Designing a nanobody against the PrcB C-terminal domain from Marininema

This site on the PrcB C-terminal domain from Marininema mixes nonpolar side chains with charged ones and exposed backbone, across strands and loops. A binder has to cover the nonpolar surface while leaving the polar groups with a partner or with access to water.

The target sequence is: MVSGSDRPSYRLISRGGEKQFHTSILEWVSSAKKERGVHVKEYEGFHYLLIAAGMKPNPGYRLVIEQVREDTVYIRELPPSEGMMTPQVVTYPYLLLRGKGSPPEVLDSITGKQITPSGPDP

The starting nanobody is: QVQLVESGGGLVQAGGSLRLSCVVSGSIFDIDSMGWYRQAPGKQRELVAAIYSDGIIYYVDSVKGRFTISKDNAKKTVYLQMNSLKPEDTADYFCNLLLIGEGLSQVWGQGTQVTVSS

Here is the predicted structure of the unmutated complex.
């Protein structure tokens, strides 16, 4: 399967929303998700990789993994589905990965570039 | 080991329809998403439609209202119904699974060519 590579696979353990994680992870996620970008925390021998979209105006926005290559994960932000009614409540969509070894690079699937702080919405 | 086999591509006139099928073989668990991508010559592969494990469905704007993704779990098959086809839909279409079991990984099919003539 993974032959000739010493990079262990990372698991997707959350697509956003609070899960029952250890308190240290919960506190970190609650803070880090507010700032767009990729955040890494080591805890109990694992690397936790938080891919944060930053602030969004409603819960209809999602982050998804679009493509996975050897050491790179491409993500895409999805807007609310057409016709979907959503409450006007600010949210902070994120993906949380956990693994050992060097974490994968995370790129925006549309631009091919690293996730950057949010600018004015086009 | 998991394999994906696409079928249903071909040559069709603009305004026509095709139904793509993707049969999944092998033992597989912990699927995050099942989707269709396409790649035209000289262009990057783009996501066309996906079904996520929570039941949410995504379509790229250019195909909304014309394409429908669906699945049949008993047959381990994912479908893409493509209606009102346009020349710009011409591409190789690839089925994809995103797996989240022992680690994040993807499985791709070999693709099926769709050519839409004007």
């Amino acid at each position: 399967m993974v032959s000739g590579s010493d990079r262990p696979s990372y698991r997707l353990i959350s697509r956003g929303g609070e899960k029952q994680f250890h308190t240290s992870i919960l506190e970190w996620v609650s803070s880090a998700k507010k700032e767009r970008g990729v955040h890494v925390k080591e805890y109990e021998g694992f690397h936790y990789l938080l891919i944060a979209a930053g602030m969004k105006p409603n819960p209809g926005y999602r982050l998804v993994i679009e493509q996975v290559r050897e050491d790179t994960v491409y993500i895409r932000e999805l807007p609310p589905s057409e016709g979907m009614m959503t409450p006007q409540v600010v949210t902070y969509p994120y993906l949380l990965l956990r693994g050992k070894g060097s974490p994968p690079e995370v790129l925006d699937s549309i631009t091919g570039k690293q996730i950057t702080p949010s600018g004015p919405d086009p | 080991q998991v394999q994906l086999v696409e079928s249903g591509g071909g040559l069709v006139q603009a305004g026509g329809s095709l139904r793509l099928s993707c049969v999944v073989s092998g033992s597989i668990f912990d699927i995050d998403s099942m989707g269709w991508y396409r790649q035209a010559p000289g262009k990057q592969r783009e996501l066309v439609a996906a079904i996520y494990s929570d039941g949410i469905i995504y379509y790229v704007d250019s195909v909304k209202g014309r394409f429908t993704i669906s699945k049949d779990n008993a047959k381990k098959t994912v479908y893409l119904q493509m209606n009102s086809l346009k020349p710009e839909d011409t591409a190789d279409y690839f089925c994809n699974l995103l797996l989240i079991g022992e680690g994040l990984s993807q499985v791709w099919g070999q693709g099926t060519q769709v050519t839409v003539s004007s």

All structures and outcomes here are computed predictions, untested by experiment. Numbering runs sequentially along each chain and follows no antibody scheme.

At the start, the binder's CDR1 loop reaches target L12 and R15, while CDR2 lies against target R62, V64 and L78. CDR3 spans target Y10 to L12 and the strand from I65 to V68, where the binder's framework residue Y37 also meets target E66. Each step modifies the best design so far, called the reference, and is compared with it.

What does L104I do in CDR3? It ranks about level with the reference, which stays. Binder L104 makes a backbone-to-backbone hydrogen bond with target Y10 and rests against I65, V68 and V73. Isoleucine keeps all but the V73 contact and adds target R11, L12 and L97. This largely nonpolar patch seems to accept either shape at the same size.

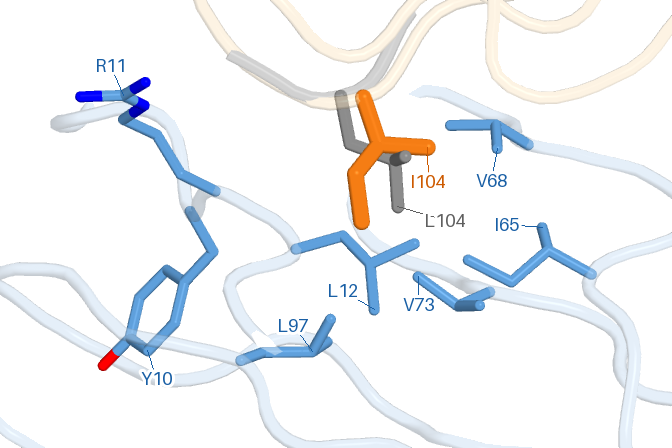
L104I, with the old side chain gray, the new one orange, and target residues including Y10, I65, V68 and L97 blue. Only one of the repeated predictions is pictured each time, with dashes for its possible hydrogen bonds; the text goes by what most predictions agree on, which may be fewer bonds.

How does Y52K+Y58K fare in CDR2? The pair ranks lower and is dropped. The binder's tyrosines cover target V64 and L78, respectively, whereas the lysine variant cannot be placed reliably. Lysines may cover those residues poorly and be repelled by nearby target arginines, but neither replacement can be blamed separately.

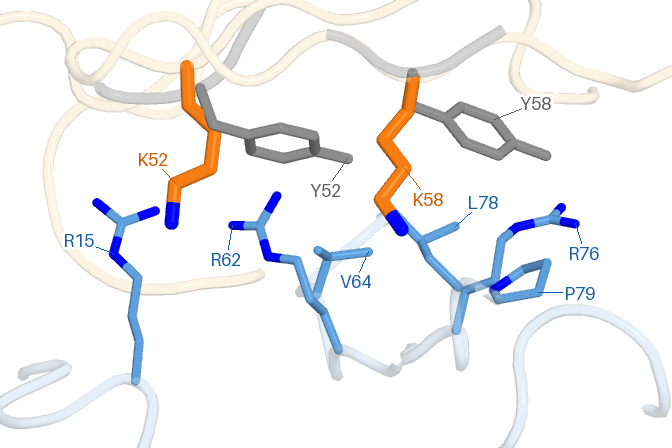
Y52K+Y58K laid onto the reference pose, near target R62, V64, R76 and L78.

What follows from L104W in CDR3? The variant is a poorer predicted binder, so leucine remains. Its fit against target I65, V68 and V73 gives way to an uncertain binding arrangement. Since isoleucine is tolerated here, the likely difficulty is the bulk of tryptophan's rigid rings.

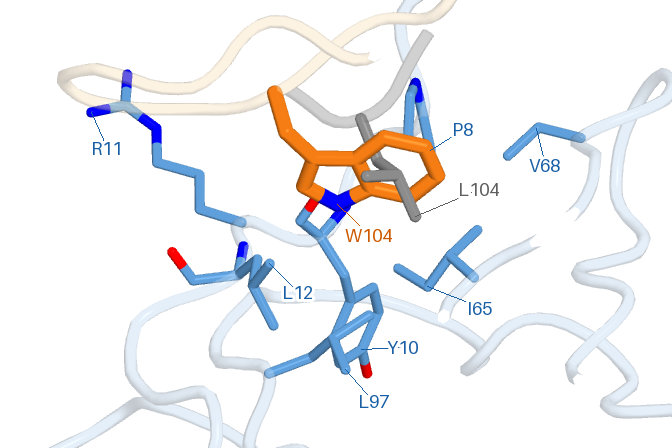
L104W among target Y10, L12, I65, V68 and L97.

How does Q106R, further along CDR3, compare? It is computed to be unfavorable and is not kept. Binder Q106 lies against target Q67 and hydrogen-bonds to the backbone of E66 and V68; with arginine, no dependable arrangement emerges. Glutamine's amide both donates and accepts hydrogen bonds, which may suit this strand better than a longer side chain that only donates.

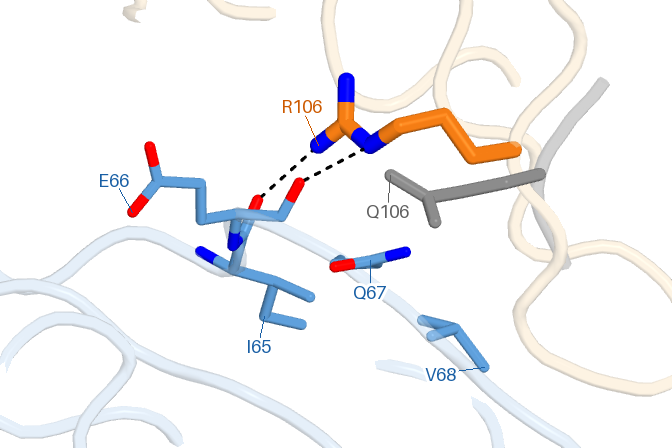
Q106R beside target I65, E66, Q67 and V68.

What is the effect of G101R in CDR3? The ranking is essentially unchanged, and glycine stays. Either residue hydrogen-bonds through its backbone to target R11, an interaction that needs no particular side chain. Elsewhere, binder Y58 gains packing and a hydrogen bond with target R76, and binder L104 reaches target L97, without a net predicted benefit.

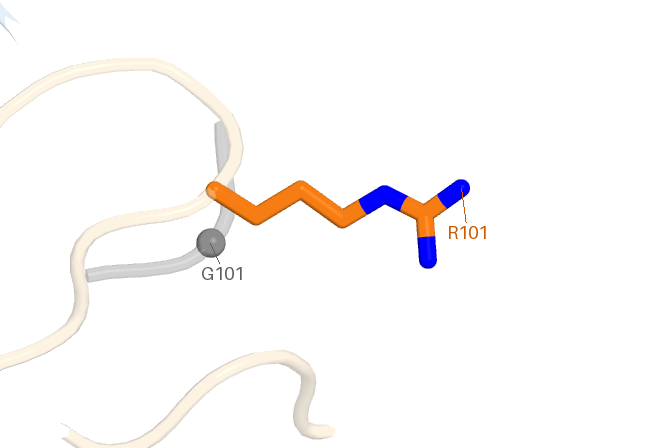
G101R, with no target residue near enough to be drawn.

Where does Y52I in CDR2 rank? It comes out about even and is not adopted. Isoleucine touches target V64 as tyrosine does, and binder L104 picks up target L97. In this setting, the aromatic ring and its hydroxyl appear dispensable.

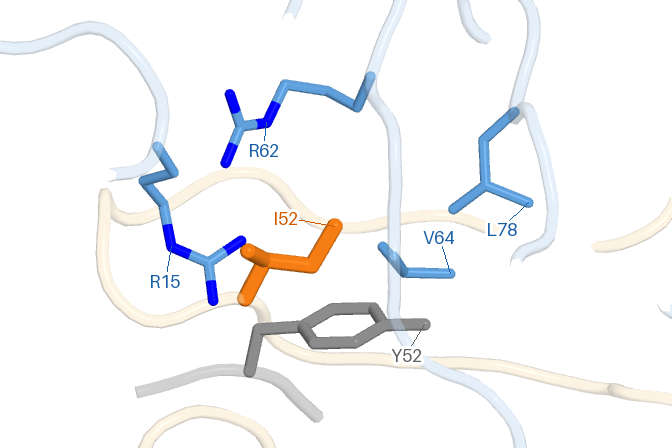
Y52I with target R15, R62, V64 and L78.

What happens with I56Y+G103A, in CDR2 and CDR3? The combination is a better predicted binder and becomes the reference. Binder Y56 retains isoleucine's contact with target R62 and adds a hydrogen bond to the backbone of P79, as a ring tipped with a hydroxyl can. Binder A103, like the glycine before it, only grazes the target around S9 and Y10. The new bond is a plausible contributor, but this step cannot divide the credit.

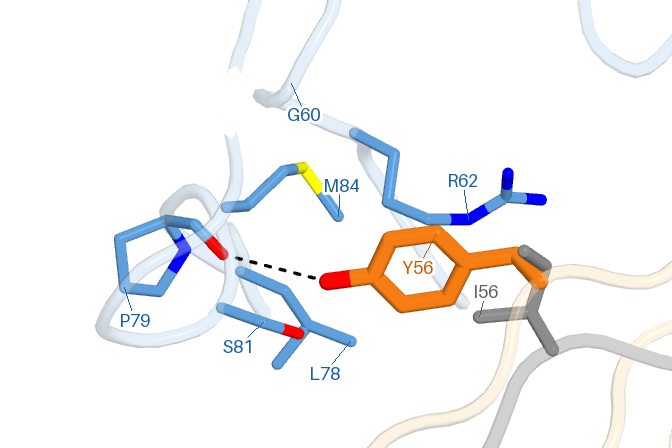
I56Y near target G60, R62, L78, P79 and M84.

How does Y52V fare in this CDR2? It ranks far higher and is carried forward. Binder Y52 lies against target V64 and L78, while valine meets R15 instead. Binder Y56 now settles against target G60 and hydrogen-bonds to its backbone, and binder L47 reaches target R76, although binder Y37 loses its bond to the backbone of target E66. A compact side chain may let CDR2 seat more closely. The larger isoleucine gave no such gain, but it was tested before Y56 and A103 were present.

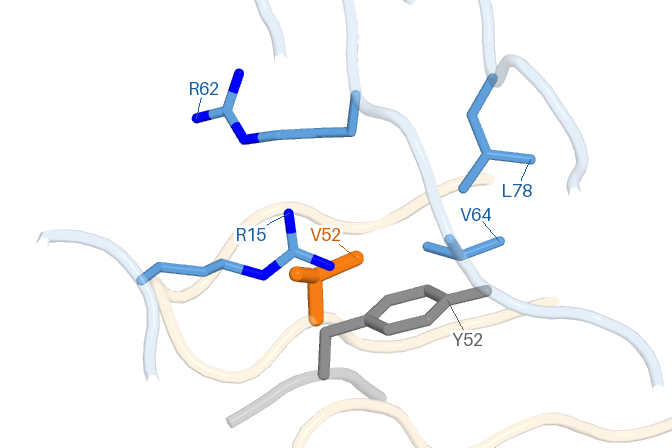
Y52V amid target R15, R62, V64 and L78.

What comes of A103G, which restores the original CDR3 residue? It is computed to be unfavorable, so alanine stays. Both residues merely brush target Y10 and R11, and contacts do not explain the difference. Alanine does contribute in this background, perhaps by restricting the loop's flexibility.

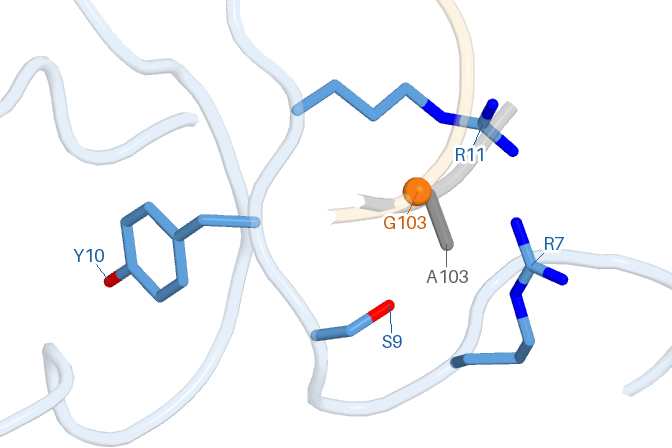
A103G beside target R7, S9, Y10 and R11.

What does Y58R do in CDR2? It gives a far poorer predicted binder and is discarded. Binder Y58 rests on target L78 and P79, and the arginine variant has no reliable placement. An aromatic face probably suits these nonpolar residues better than a positive charge, especially with target R76 nearby.

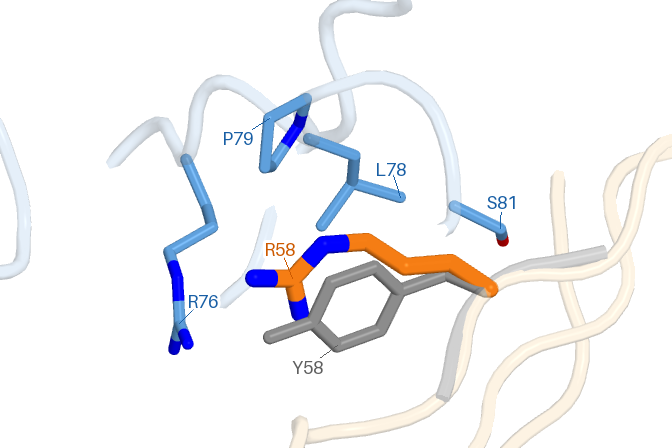
Y58R laid onto the reference pose, with target R76, L78, P79 and S81.

How does V52S in CDR2 compare? It ranks far lower, and valine remains. Serine gives up the contact with target R15 and scarcely reaches R62. Binder Y56 loses its bond to target G60, while binder D32 and L47 leave target L12 and R76, respectively. A restored bond from binder Y37 to the target E66 backbone and a contact from binder A103 to target S9 do not compensate. Serine may be too small or too polar to support the loop.

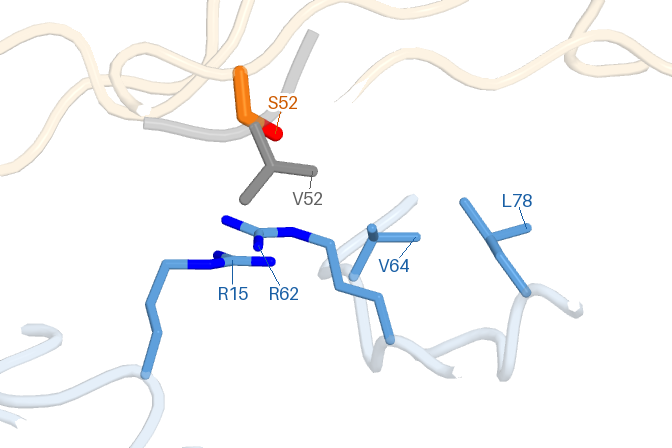
V52S with target R15, R62, V64 and L78.

What results from Y56N+L104Q, in CDR2 and CDR3? The pair is computed to be strongly unfavorable and is set aside. In the reference, binder Y56 touches target G60, R62, L78 and M84 and bonds to the backbone of G60 and P79, while binder L104 covers target I65 and V68. The variant's position on the target is uncertain. Polar amides probably sacrifice nonpolar packing, though each replacement's share is unknown.

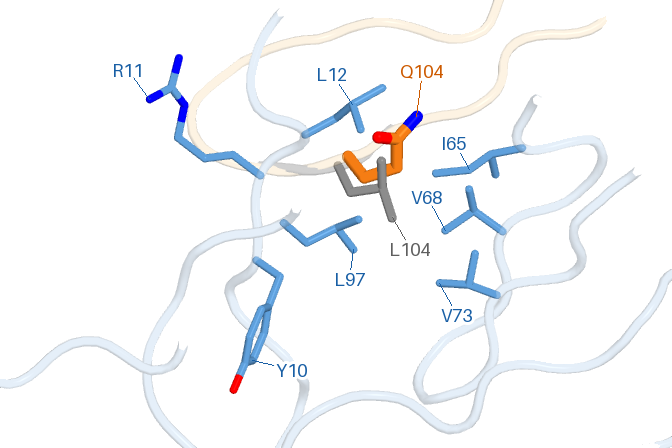
L104Q laid onto the reference pose, near target Y10, I65, V68 and L97.

Where does V52T+A103G, also in CDR2 and CDR3, rank? It falls far below the reference, which stands. Threonine keeps valine's contact with target R15, and binder position 103 remains at the fringe, but binder Y56 loses its packing and hydrogen bond with target G60. A hydroxyl in place of a methyl may disturb CDR2. However, A103G is unfavorable alone, so threonine cannot take all the blame.

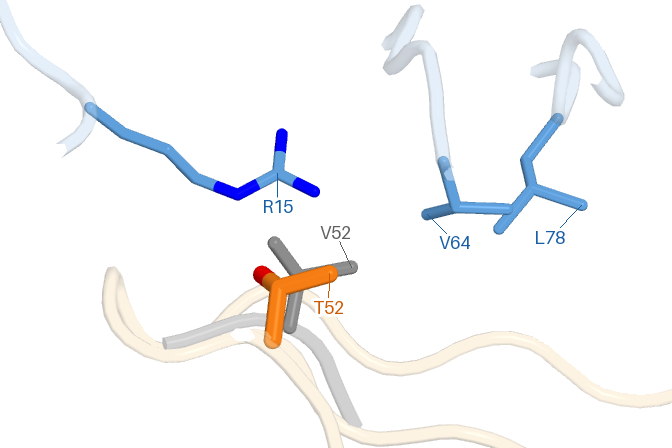
V52T beside target R15, V64 and L78.

What is the effect of S33L in CDR1? It is computed to be favorable and gives the new reference. Serine has no consistent target contact, whereas leucine reaches target V64; binder D54 also gains contact with target R15. Leucine plausibly covers nonpolar surface left open when binder Y52 became valine.

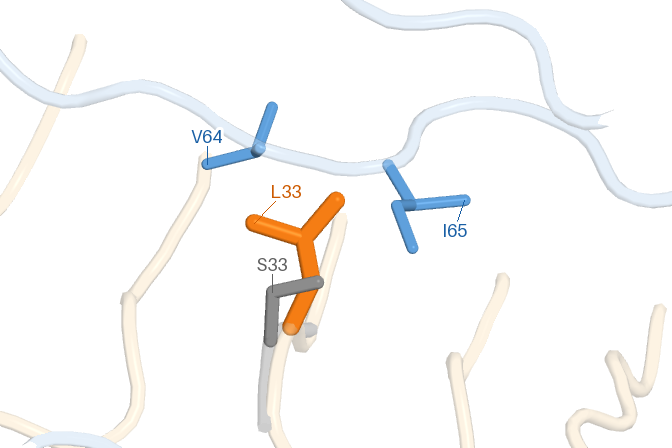
S33L near target V64 and I65.

How does V52A fare in CDR2? The variant is a much poorer predicted binder and is not kept. Alanine loses target R15 and only skims R62. Binder D54 no longer lies against either arginine, and binder Y56 loses its bond to target G60. A new salt bridge from binder K64 to target E82 does not offset this. Since alanine is nonpolar too, valine's volume appears to matter.

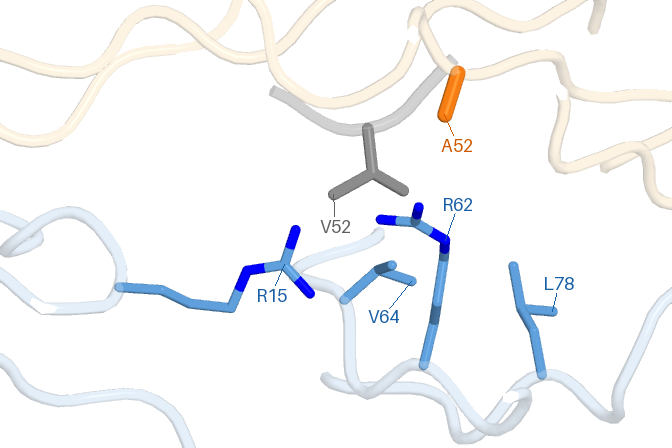
V52A amid target R15, R62, V64 and L78.

What happens with N96F at the base of CDR3? It ranks lower, so asparagine stays. Phenylalanine presses against target E66, which asparagine hardly reaches, but binder Q106 loses its bond to that residue's backbone and binder I100 leaves target S14. The ring may crowd an acidic spot and displace more useful interactions.

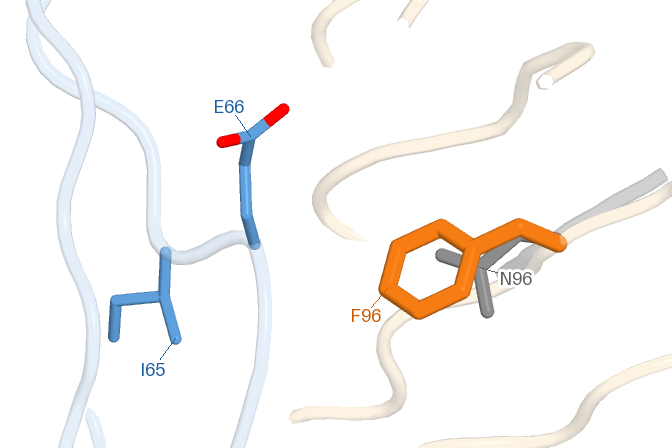
N96F beside target I65 and E66.

What does L33F do in CDR1? It is computed to be unfavorable, and leucine is retained. Both side chains touch target V64, but with phenylalanine, binder I100 loses target S14. The larger, flatter group may shift the neighboring loop, though the contacts offer only a partial explanation.

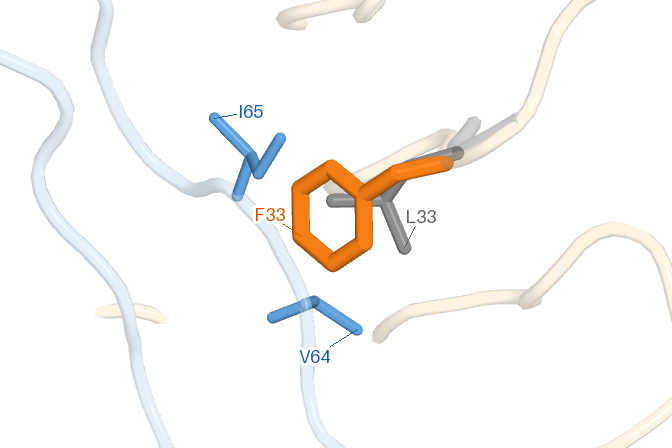
L33F near target V64 and I65.

How does Q106R in CDR3 fare in the present reference? It ranks far lower and is discarded. Arginine lies along target E66 and Q67 and bonds to the backbone of I65 and E66, whereas glutamine bonds to that of E66 and V68. The loss of the V68 bond suggests that the placement of hydrogen bonds along this strand matters.

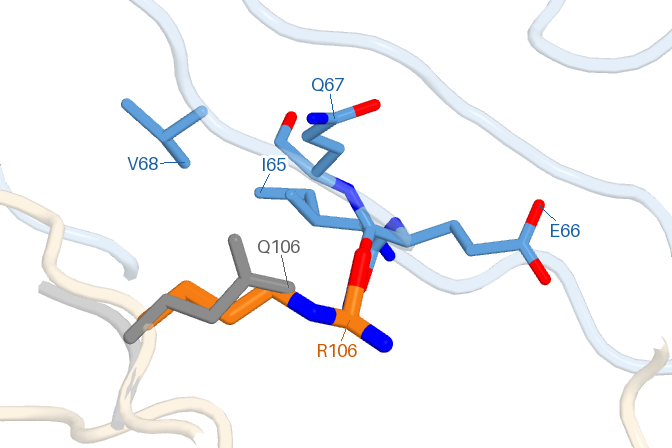
Q106R with target I65, E66, Q67 and V68.

What follows from Y59F in CDR2? The computed effect is about neutral, and the reference is unchanged. Binder Y59 only brushes target S81, and phenylalanine makes no lasting contact, so the hydroxyl seems to contribute little to the interface.

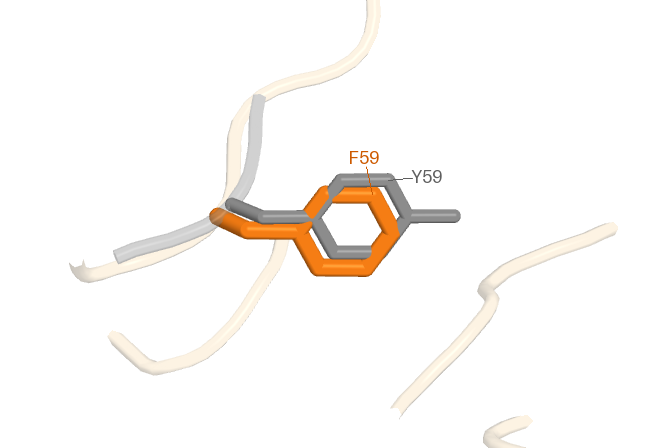
Y59F, with no target residue close enough to appear.

The best design overall carries S33L+Y52V+I56Y+G103A. It is a far better predicted binder than the start, and its interface is modelled with confidence.

Its sequence is: QVQLVESGGGLVQAGGSLRLSCVVSGSIFDIDLMGWYRQAPGKQRELVAAIVSDGYIYYVDSVKGRFTISKDNAKKTVYLQMNSLKPEDTADYFCNLLLIGEALSQVWGQGTQVTVSS

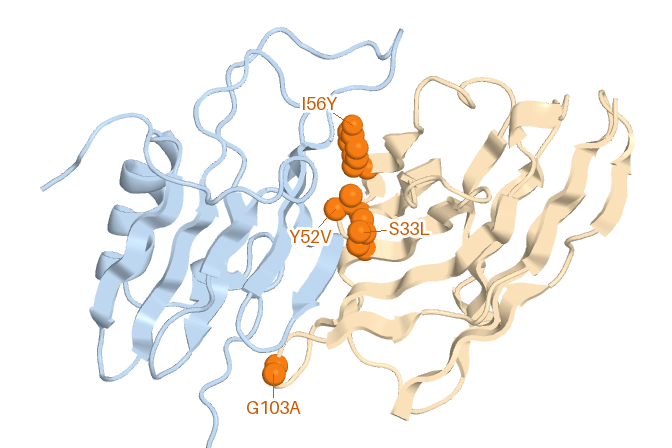
The whole final complex, with the target pale blue, the binder pale orange and the side chains of S33L+Y52V+I56Y+G103A as orange spheres.

For this target, the predictions favor closely sized nonpolar side chains together with hydrogen bonds to the target backbone. In the binder's CDR2, that means valine at 52 against target R15, tyrosine at 56 linking the backbone of target G60 and P79, and tyrosine at 58 over target L78 and P79. In CDR1, leucine at 33 covers target V64, next to the salt bridge from binder D32 to target R15.

In CDR3, the predictions favor leucine or isoleucine at 104 against target I65 and V68, glutamine at 106 for the backbone of target E66 and V68, and alanine over glycine at 103. Binder positions 59 and 101 tolerate the replacements tried.

They disfavor shrinking binder position 52 to alanine or serine, placing arginine at 58 or 106, and putting large aromatic rings at 33, 96 or 104. Paired lysines at 52 and 58, paired amides at 56 and 104, and threonine at 52 with glycine at 103 also rank lower. An added contact seems most useful when it leaves the surrounding loops well seated.